# Changing a nanobody against L-rhamnose mutarotase

The nanobody covers a surface of L-rhamnose mutarotase from Phaeobacter sp. HF9A made mainly of a helical stretch and the long loop after it, where exposed tryptophans lie among polar and charged side chains. All structures and binding effects here are model predictions, and experiments might show otherwise.

Target sequence: MIQRVGRVIGIKPEGIARYKELHSKPWPEIIERLKERNIQNFSIFLREPENLLFSYWEYTGSDYEADFARNSEDQQSKEWWNITSSLQSPLDSKAKDDWWSPMEQVFFQE

Starting nanobody: QVQLVESGGGLVQAGGSLRLSCAASGSDSSIYLMGWYRQAPGKQRELVAAINLDGDTYYADSVKGRFTLSRDNAKNTVYLQMNSLKPEDTAVYYCNVPYGGLYWGQGTQVTVSS

Here is the predicted structure of the unmutated complex.
């Protein structure tokens, strides 16, 4: 069963140009890591002037926590996450339990 | 796999201080983003503070100016210095890696009495 995951986070205004540049030509190791974690159809949308990032992905694996608990990251993956996290601003939402705030899926049509 | 162990909790009077530690171990313990979360009984877990490899930090508004996060990359340990504690800071504190999908540990209890 495919799990569809939507999340939202803020982005620093001064980081928007860098964020777009990074994602216009993502590093091959990042793409491979997504495949290894059983992630497909990963999209990130930027909303200005509110400076919000909305992400959507599909998880096709059977054990989400095990797939994401792996920490044998290559050096480029570690640097990628370090750069992107420095550009992001977690929302001050009282309901969130992670860096990106989860969103409830309220509609899906194949 | 990475294992995270929280320590340093306890009982303190309002206005007091505690220092929490989150030690990471495992086959590859280089963690690029580490966060402290807290959960009071009957409440949702919330991100309190996070720090990346460069030392850039995030703090929830409820703790800004009172909590300070730091990391020692050589020891793979993140510290949360909690000052000017309030009864509303009472919770079990957990460390985790955002997007890492690590299992939540037992946490460390912080209790602030008025």
């Amino acid at each position: 069963m495919i799990q569809r995951v939507g999340r939202v986070i803020g982005i620093k205004p001064e980081g928007i140009a860098r964020y777009k540049e990074l994602h216009s030509k993502p590093w091959p190791e990042i793409i491979e890591r997504l495949k290894e974690r059983n992630i497909q159809n990963f999209s990130i949308f930027l909303r200005e002037p509110e400076n919000l990032l909305f992400s959507y992905w599909e998880y096709t694996g059977s054990d989400y926590e095990a797939d994401f608990a792996r920490n044998s990251e290559d050096q480029q993956s570690k640097e990628w996450w370090n750069i992107t996290s420095s550009l992001q601003s977690p929302l001050d939402s009282k309901a969130k339990d992670d860096w990106w705030s989860p969103m409830e899926q309220v509609f899906f049509q194949e | 796999q990475v294992q995270l162990v929280e320590s340093g909790g306890g009982l303190v009077q309002a206005g007091g201080s505690l220092r929490l530690s989150c030690a990471a171990s495992g086959s590859d313990s280089s963690i690029y983003l580490m966060g402290w979360y807290r959960q009071a009984p009957g409440k949702q877990r919330e991100l309190v503070a996070a720090i990346n490899l460069d030392g850039d930090t995030y703090y929830a508004d409820s703790v800004k100016g009172r909590f300070t996060l730091s990391r020692d990359n050589a020891k793979n340990t993140v510290y949360l210095q909690m000052n000017s504690l309030k009864p509303e800071d009472t919770a079990v504190y957990y460390c985790n890696v955002p997007y890492g999908g690590l299992y939540w540990g037992q946490g460390t209890q912080v209790t602030v009495s008025s």

Numbering runs sequentially along each chain and follows no antibody scheme. Every change is made in the binder, on the best design so far.

## Ser30 to Ile

Upon changing Ser30 to Ile, the complex is predicted to form more readily. This CDR1 serine hydrogen-bonds to target Lys78, which isoleucine only grazes, and binder Asp54 also loses a backbone hydrogen bond to target Asn82. These losses do not explain the gain. Ile30 is carried forward.

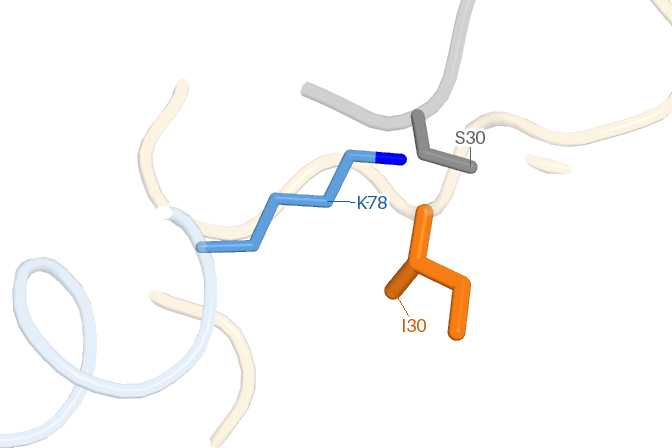
Ser30 to Ile beside target Lys78, with the old side chain gray, the new one orange and target residues blue. In every panel, a dashed line is a polar contact in that particular model; the discussion ignores those that don't recur across predictions.

## Leu33 to Phe

With Leu33 changed to Phe, predicted binding stays about where it was. Both side chains rest against target Ser85 and Trp99, so the ring seems to do the same job at this CDR1 position. Binder Asn52 gains a hydrogen bond to the target's Asn82 backbone, and binder Leu102 meets target Glu65, without clear benefit. Leu33 stays.

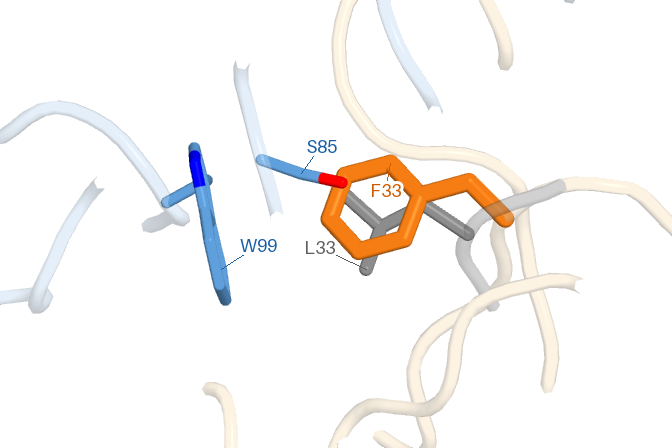
Leu33 to Phe, with target Ser85 and Trp99.

## Asp54 to Ser

If Asp54 becomes Ser, the binder is expected to bind about as strongly. In CDR2, the aspartate hardly reaches target Asn82, whereas serine hydrogen-bonds to it through both backbone and side chain. Binder Asn52 also gains a bond to target Ser85. The extra bonds bring no clear advantage, and the change is set aside.

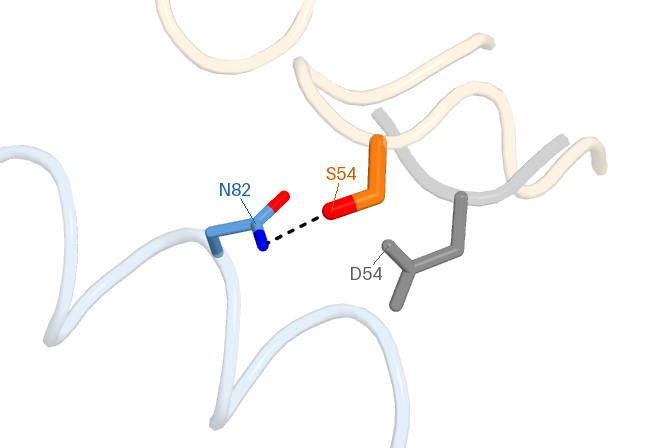
Asp54 to Ser, with target Asn82.

## Tyr58 to Gly and Gly101 to Val

Carrying Tyr58 to Gly and Gly101 to Val, the binder is predicted to bind far less readily. Tyr58 in CDR2 lies against target Pro90 and hydrogen-bonds to the Leu91 backbone, while Gly101 in CDR3 skims target Phe68, Ala69 and Arg70. The variant has no reliable pose. Losing the ring or crowding CDR3 could be responsible, and neither change is kept.

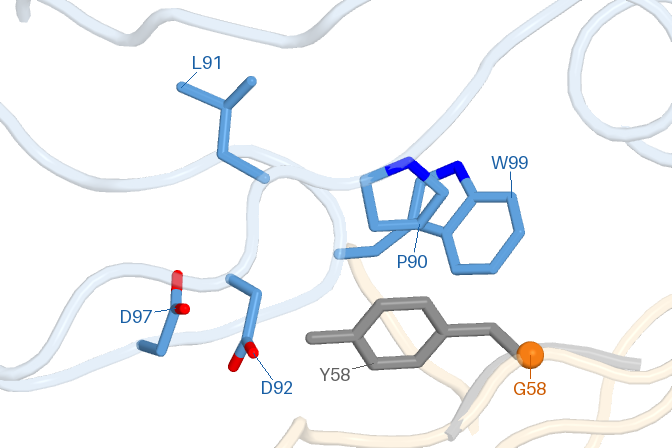
Tyr58 to Gly overlaid on the earlier pose, near target Pro90, Leu91 and Trp99.

## Pro98 to Gly and Tyr99 to Trp

Upon changing Pro98 to Gly and Tyr99 to Trp, the modelled complex forms far less readily. Both CDR3 residues originally touch target Trp99, and Tyr99 also meets target Arg7, Trp81 and Trp100. No dependable pose remains. Glycine may loosen the loop, or the larger ring may not fit; both are dropped.

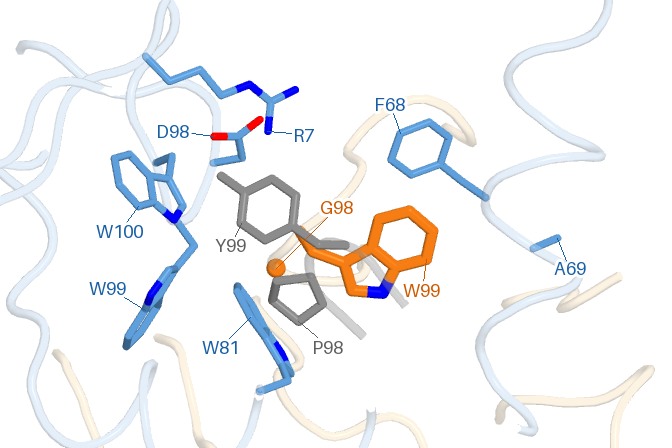
Pro98 to Gly and Tyr99 to Trp, with target Arg7, Trp81, Trp99 and Trp100.

## Asp54 to Ser and Asp56 to Asn

When Asp54 becomes Ser and Asp56 becomes Asn, predicted binding improves. Ser54 again makes two hydrogen bonds to target Asn82. Asn56 settles against target Ser86, where the aspartate only brushed it and Lys12. The pose shifts, and binder Asn52 gains bonds to target Asn82 and Ser85.

Ser54 alone made little difference, which points to Asn56 or the combination. Neutral polar groups may suit this stretch of helix better than carboxylates, which are costly to strip of water. Both changes are carried forward.

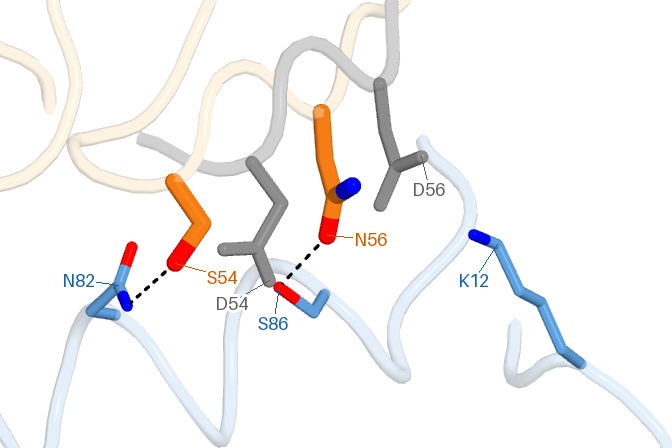
Asp54 to Ser and Asp56 to Asn, with target Lys12, Asn82 and Ser86.

## Tyr58 to Glu

If Tyr58 becomes Glu, the binder is expected to bind far less strongly. The tyrosine now lies against target Pro90 and Trp99, and with glutamate no convincing pose emerges. This single change suggests that the nonpolar patch needs a broad ring, which a flexible, charged side chain cannot replace. Tyr58 stays.

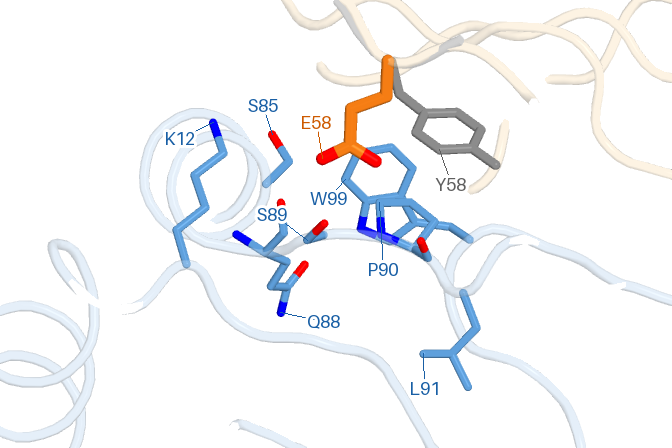
Tyr58 to Glu overlaid on the earlier pose, near target Pro90 and Trp99.

## Asp28 to Phe and Ser29 to Arg

With Asp28 to Phe and Ser29 to Arg, the binder is computed to bind far less readily. In CDR1, Asp28 has no stable target contact and Ser29 just grazes target Glu73 and Lys78. Such sparse contacts do not explain why the variant lacks a reliable pose. Both changes are discarded.

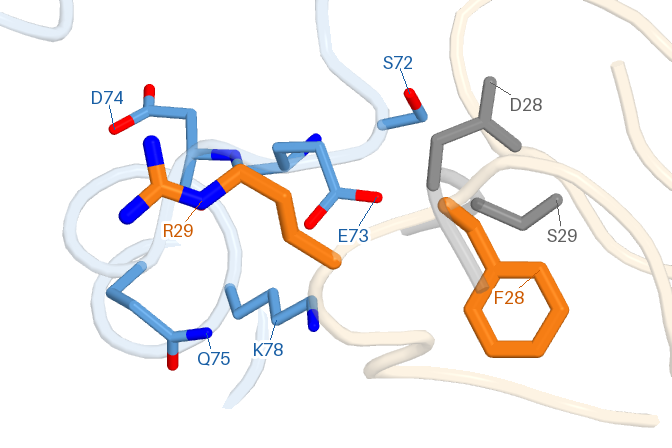
Asp28 to Phe and Ser29 to Arg overlaid on the earlier pose, near target Glu73 and Lys78.

## Leu33 to Ile and Ser54 to Asn

Upon changing Leu33 to Ile and Ser54 to Asn, the complex is predicted to form far less readily. The earlier design holds Leu33 against target Ser85 and Trp99 and bonds Ser54 to target Asn82; the variant cannot be placed with confidence. Isoleucine's branching near the backbone or asparagine's extra bulk might disturb the fit. Neither is kept.

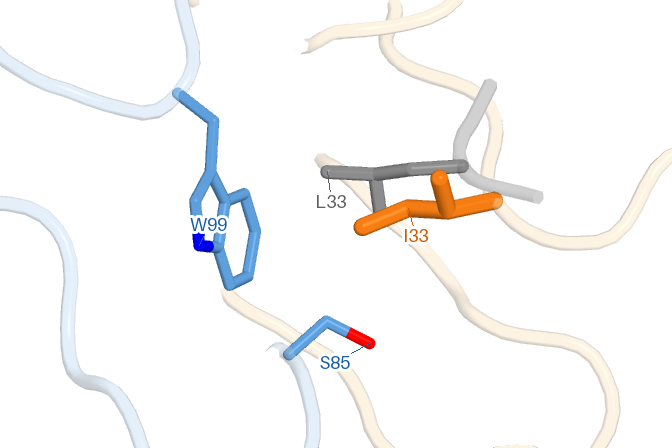
Leu33 to Ile, with target Ser85 and Trp99.

## Leu33 to Tyr and Tyr58 to Lys

For Leu33 to Tyr with Tyr58 to Lys, predicted binding gets much worse. The original residues both touch target Trp99, with Leu33 also on Ser85 and Tyr58 on Pro90. No trustworthy pose survives. Losing the ring at 58 is a plausible cause, though the new hydroxyl at 33 could contribute. Both are dropped.

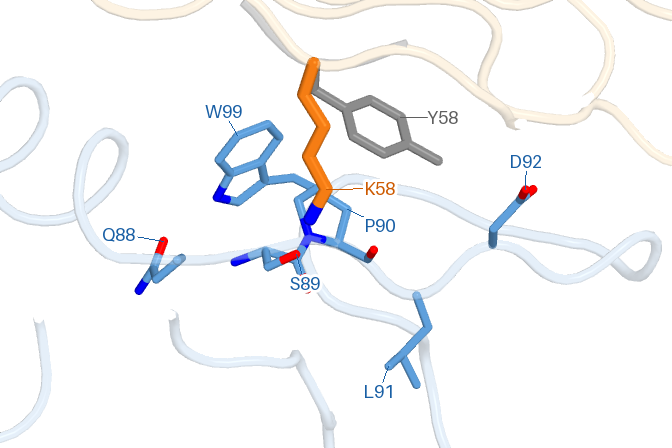
Tyr58 to Lys overlaid on the earlier pose, near target Pro90 and Trp99.

## Ile31 to Pro, Tyr58 to Glu and Leu102 to Phe

If Ile31 becomes Pro, Tyr58 Glu and Leu102 Phe, the binder is expected to bind far less strongly. Ile31 in CDR1 and Leu102 in CDR3 have no lasting target contacts, while Tyr58 covers target Pro90 and Trp99. The pose becomes uncertain, as with Glu58 alone, so little can be learned about the other changes. None is kept.

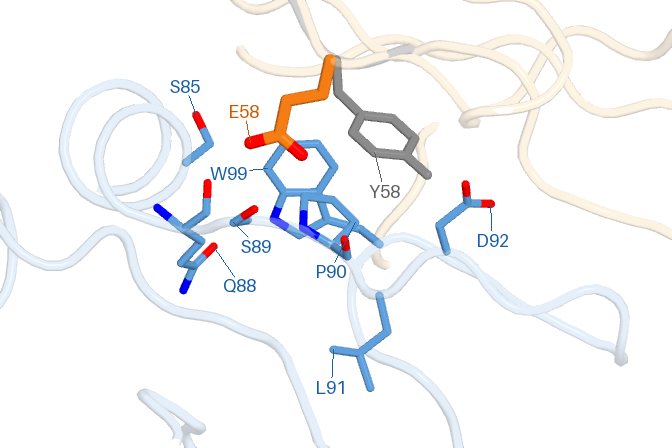
Tyr58 to Glu overlaid on the earlier pose, near target Pro90, Leu91 and Trp99.

## Ser27 to Tyr, Tyr58 to Ala and Leu102 to Met

Carrying Ser27 to Tyr, Tyr58 to Ala and Leu102 to Met, the binder is predicted to bind far less readily. Ser27 in CDR1 only skims target Glu73, and Leu102 makes no consistent contact. The variant has no dependable pose, plausibly because alanine is too small to cover target Pro90 and Trp99. All three are discarded.

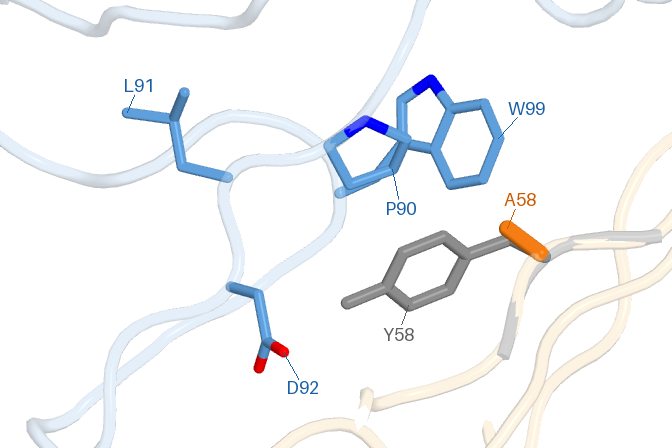
Tyr58 to Ala overlaid on the earlier pose, near target Pro90 and Trp99.

## Met34 to Leu, Tyr58 to Trp and Gly100 to Ala

Upon changing Met34 to Leu, Tyr58 to Trp and Gly100 to Ala, the modelled complex forms more readily. Trp58 retains the contacts with target Pro90 and Trp99, reaches Asp92 and hydrogen-bonds to the Pro90 backbone. CDR1 position 34 has no stable contact either way, while Ala100 in CDR3 newly grazes target Phe68, Ala69 and Ser72.

Binder Tyr99 gains contact with target Asp98 and a bond to the Trp100 backbone, although binder Leu47 loses contact with target Trp99, and binder Leu53 its packing against target Asn82. Tryptophan's broad ring and donor nitrogen offer a plausible explanation, but no variant isolates it. All three are carried forward.

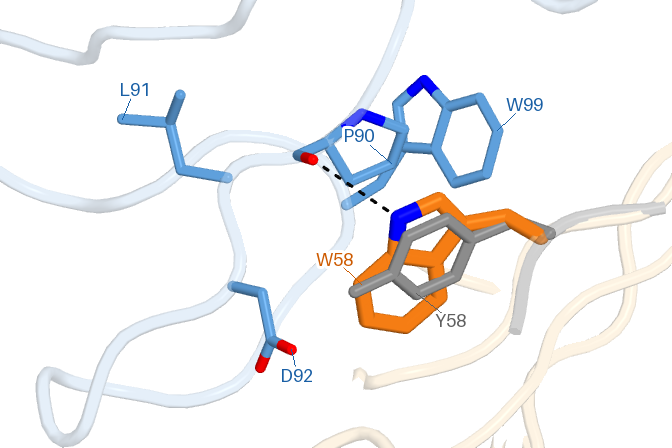
Tyr58 to Trp, with target Pro90, Leu91, Asp92 and Trp99.

## Asn52 to Thr

When Asn52 becomes Thr, predicted binding gets much worse. This CDR2 asparagine hydrogen-bonds to target Asn82, including its backbone, and to Ser85 and Ser86. Threonine gives no reliable pose, probably because its shorter side chain and single hydroxyl cannot reproduce the amide's network. Asn52 stays.

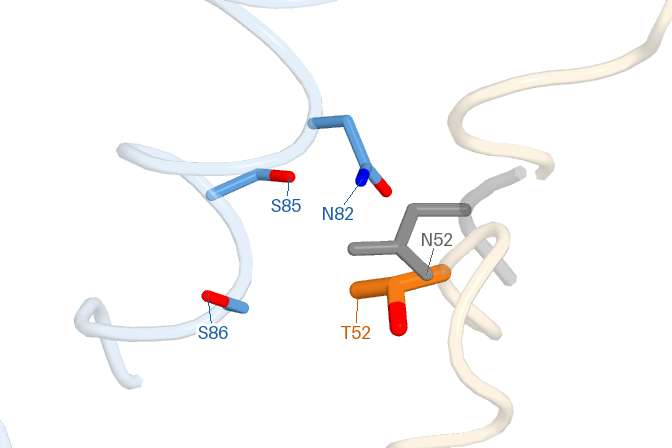
Asn52 to Thr, with target Asn82, Ser85 and Ser86.

## Leu33 to Phe and Tyr103 to Thr

If Leu33 becomes Phe and Tyr103 becomes Thr, the binder is expected to bind more strongly. Phe33 keeps target Ser85 and Trp99 and adds Trp81, while CDR3 position 103 has no stable contact before or after. Binder Leu47 regains target Trp99 as binder Pro98 loosens from it.

A ring touching two tryptophans is chemically favorable, but Phe33 alone made little difference earlier. The gain may therefore depend on Thr103 or on the intervening changes. Both are carried forward.

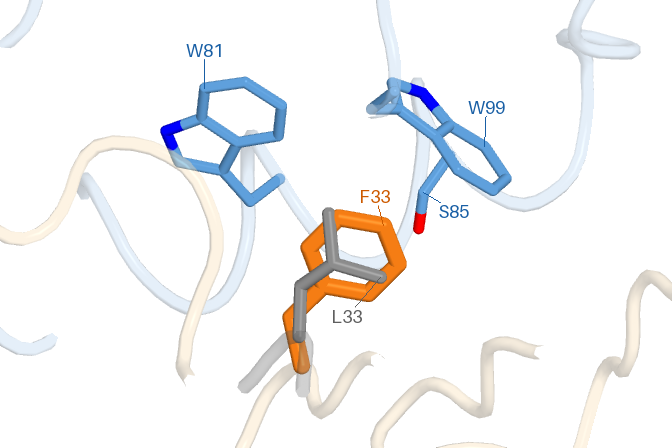
Leu33 to Phe, with target Trp81, Ser85 and Trp99.

## Asn52 to Arg, Asn56 to Leu and Tyr99 to His

With Asn52 to Arg, Asn56 to Leu and Tyr99 to His, the binder is computed to bind far less readily. Beforehand, Asn52 bonds to target Asn82, Ser85 and Ser86, Asn56 bonds to target Lys12, and Tyr99 lies among the target's tryptophans. No convincing pose remains. Arginine is much longer, leucine cannot hydrogen-bond through its side chain and histidine offers less surface, so any could contribute. None is kept.

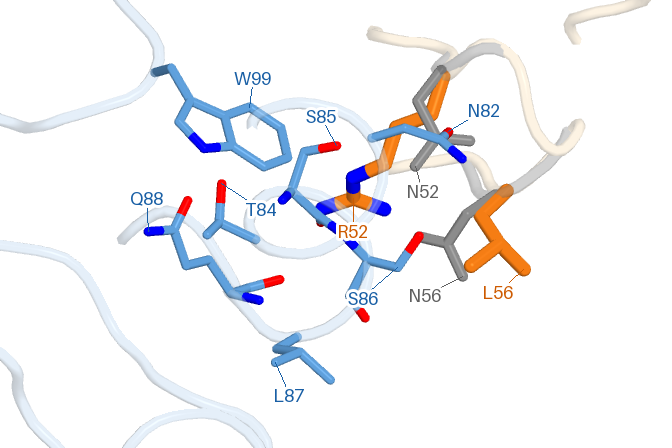
Asn52 to Arg and Asn56 to Leu overlaid on the earlier pose, near target Asn82, Ser85 and Ser86.

## Asn52 to Thr, Pro98 to Ile and Tyr99 to Leu

Upon changing Asn52 to Thr, Pro98 to Ile and Tyr99 to Leu, the complex is predicted to form far less readily. The changes remove the amide bonded to the target helix, a proline grazing target Asp98 and Trp99, and a ring bridging target Trp81, Trp99 and Trp100. The pose is again unreliable. Thr52 alone had this effect, so the CDR3 changes cannot be judged separately. All are dropped.

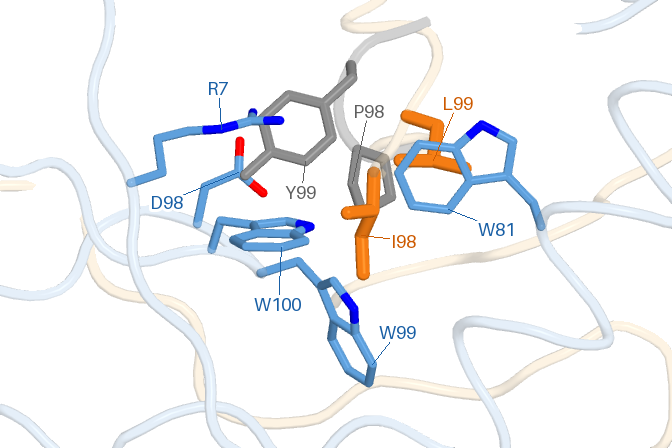
Pro98 to Ile and Tyr99 to Leu overlaid on the earlier pose, near target Trp81, Asp98, Trp99 and Trp100.

## The resulting design and what the target wants

The best design overall carries Ile30, Phe33, Leu34, Ser54, Asn56, Trp58, Ala100 and Thr103. It is predicted to bind far better than the start, with a confidently modelled interface.

Final nanobody: QVQLVESGGGLVQAGGSLRLSCAASGSDSIIYFLGWYRQAPGKQRELVAAINLSGNTWYADSVKGRFTLSRDNAKNTVYLQMNSLKPEDTAVYYCNVPYAGLTWGQGTQVTVSS

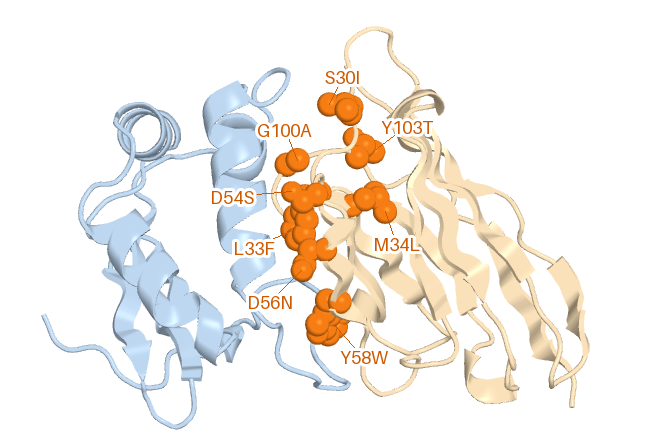
The final complex, with the target pale blue, the binder pale orange and side chains that differ from the start as orange spheres.

The predictions favor aromatic and nonpolar side chains around target Trp81, Pro90 and Trp99. Binder position 58 needs a large aromatic ring, Tyr or Trp, and position 33 accepts Leu or Phe. Binder Tyr99 spans three target tryptophans and is best retained, though it is never changed alone. Binder Tyr32, Leu47 and Ala50 add packing, and framework Tyr37 hydrogen-bonds to target Asp98, but these positions are untested.

Against target Asn82, Ser85 and Ser86, the predictions favor compact, neutral hydrogen-bonding residues: Asn52 above all, supported by Ser54 and Asn56 together. The clearest things to avoid are Glu at 58 and Thr at 52, each sharply unfavorable alone. Small residues or Lys at 58, and the bulky Phe28 and Arg29 pair, are also disfavored, though that evidence comes only from combined changes.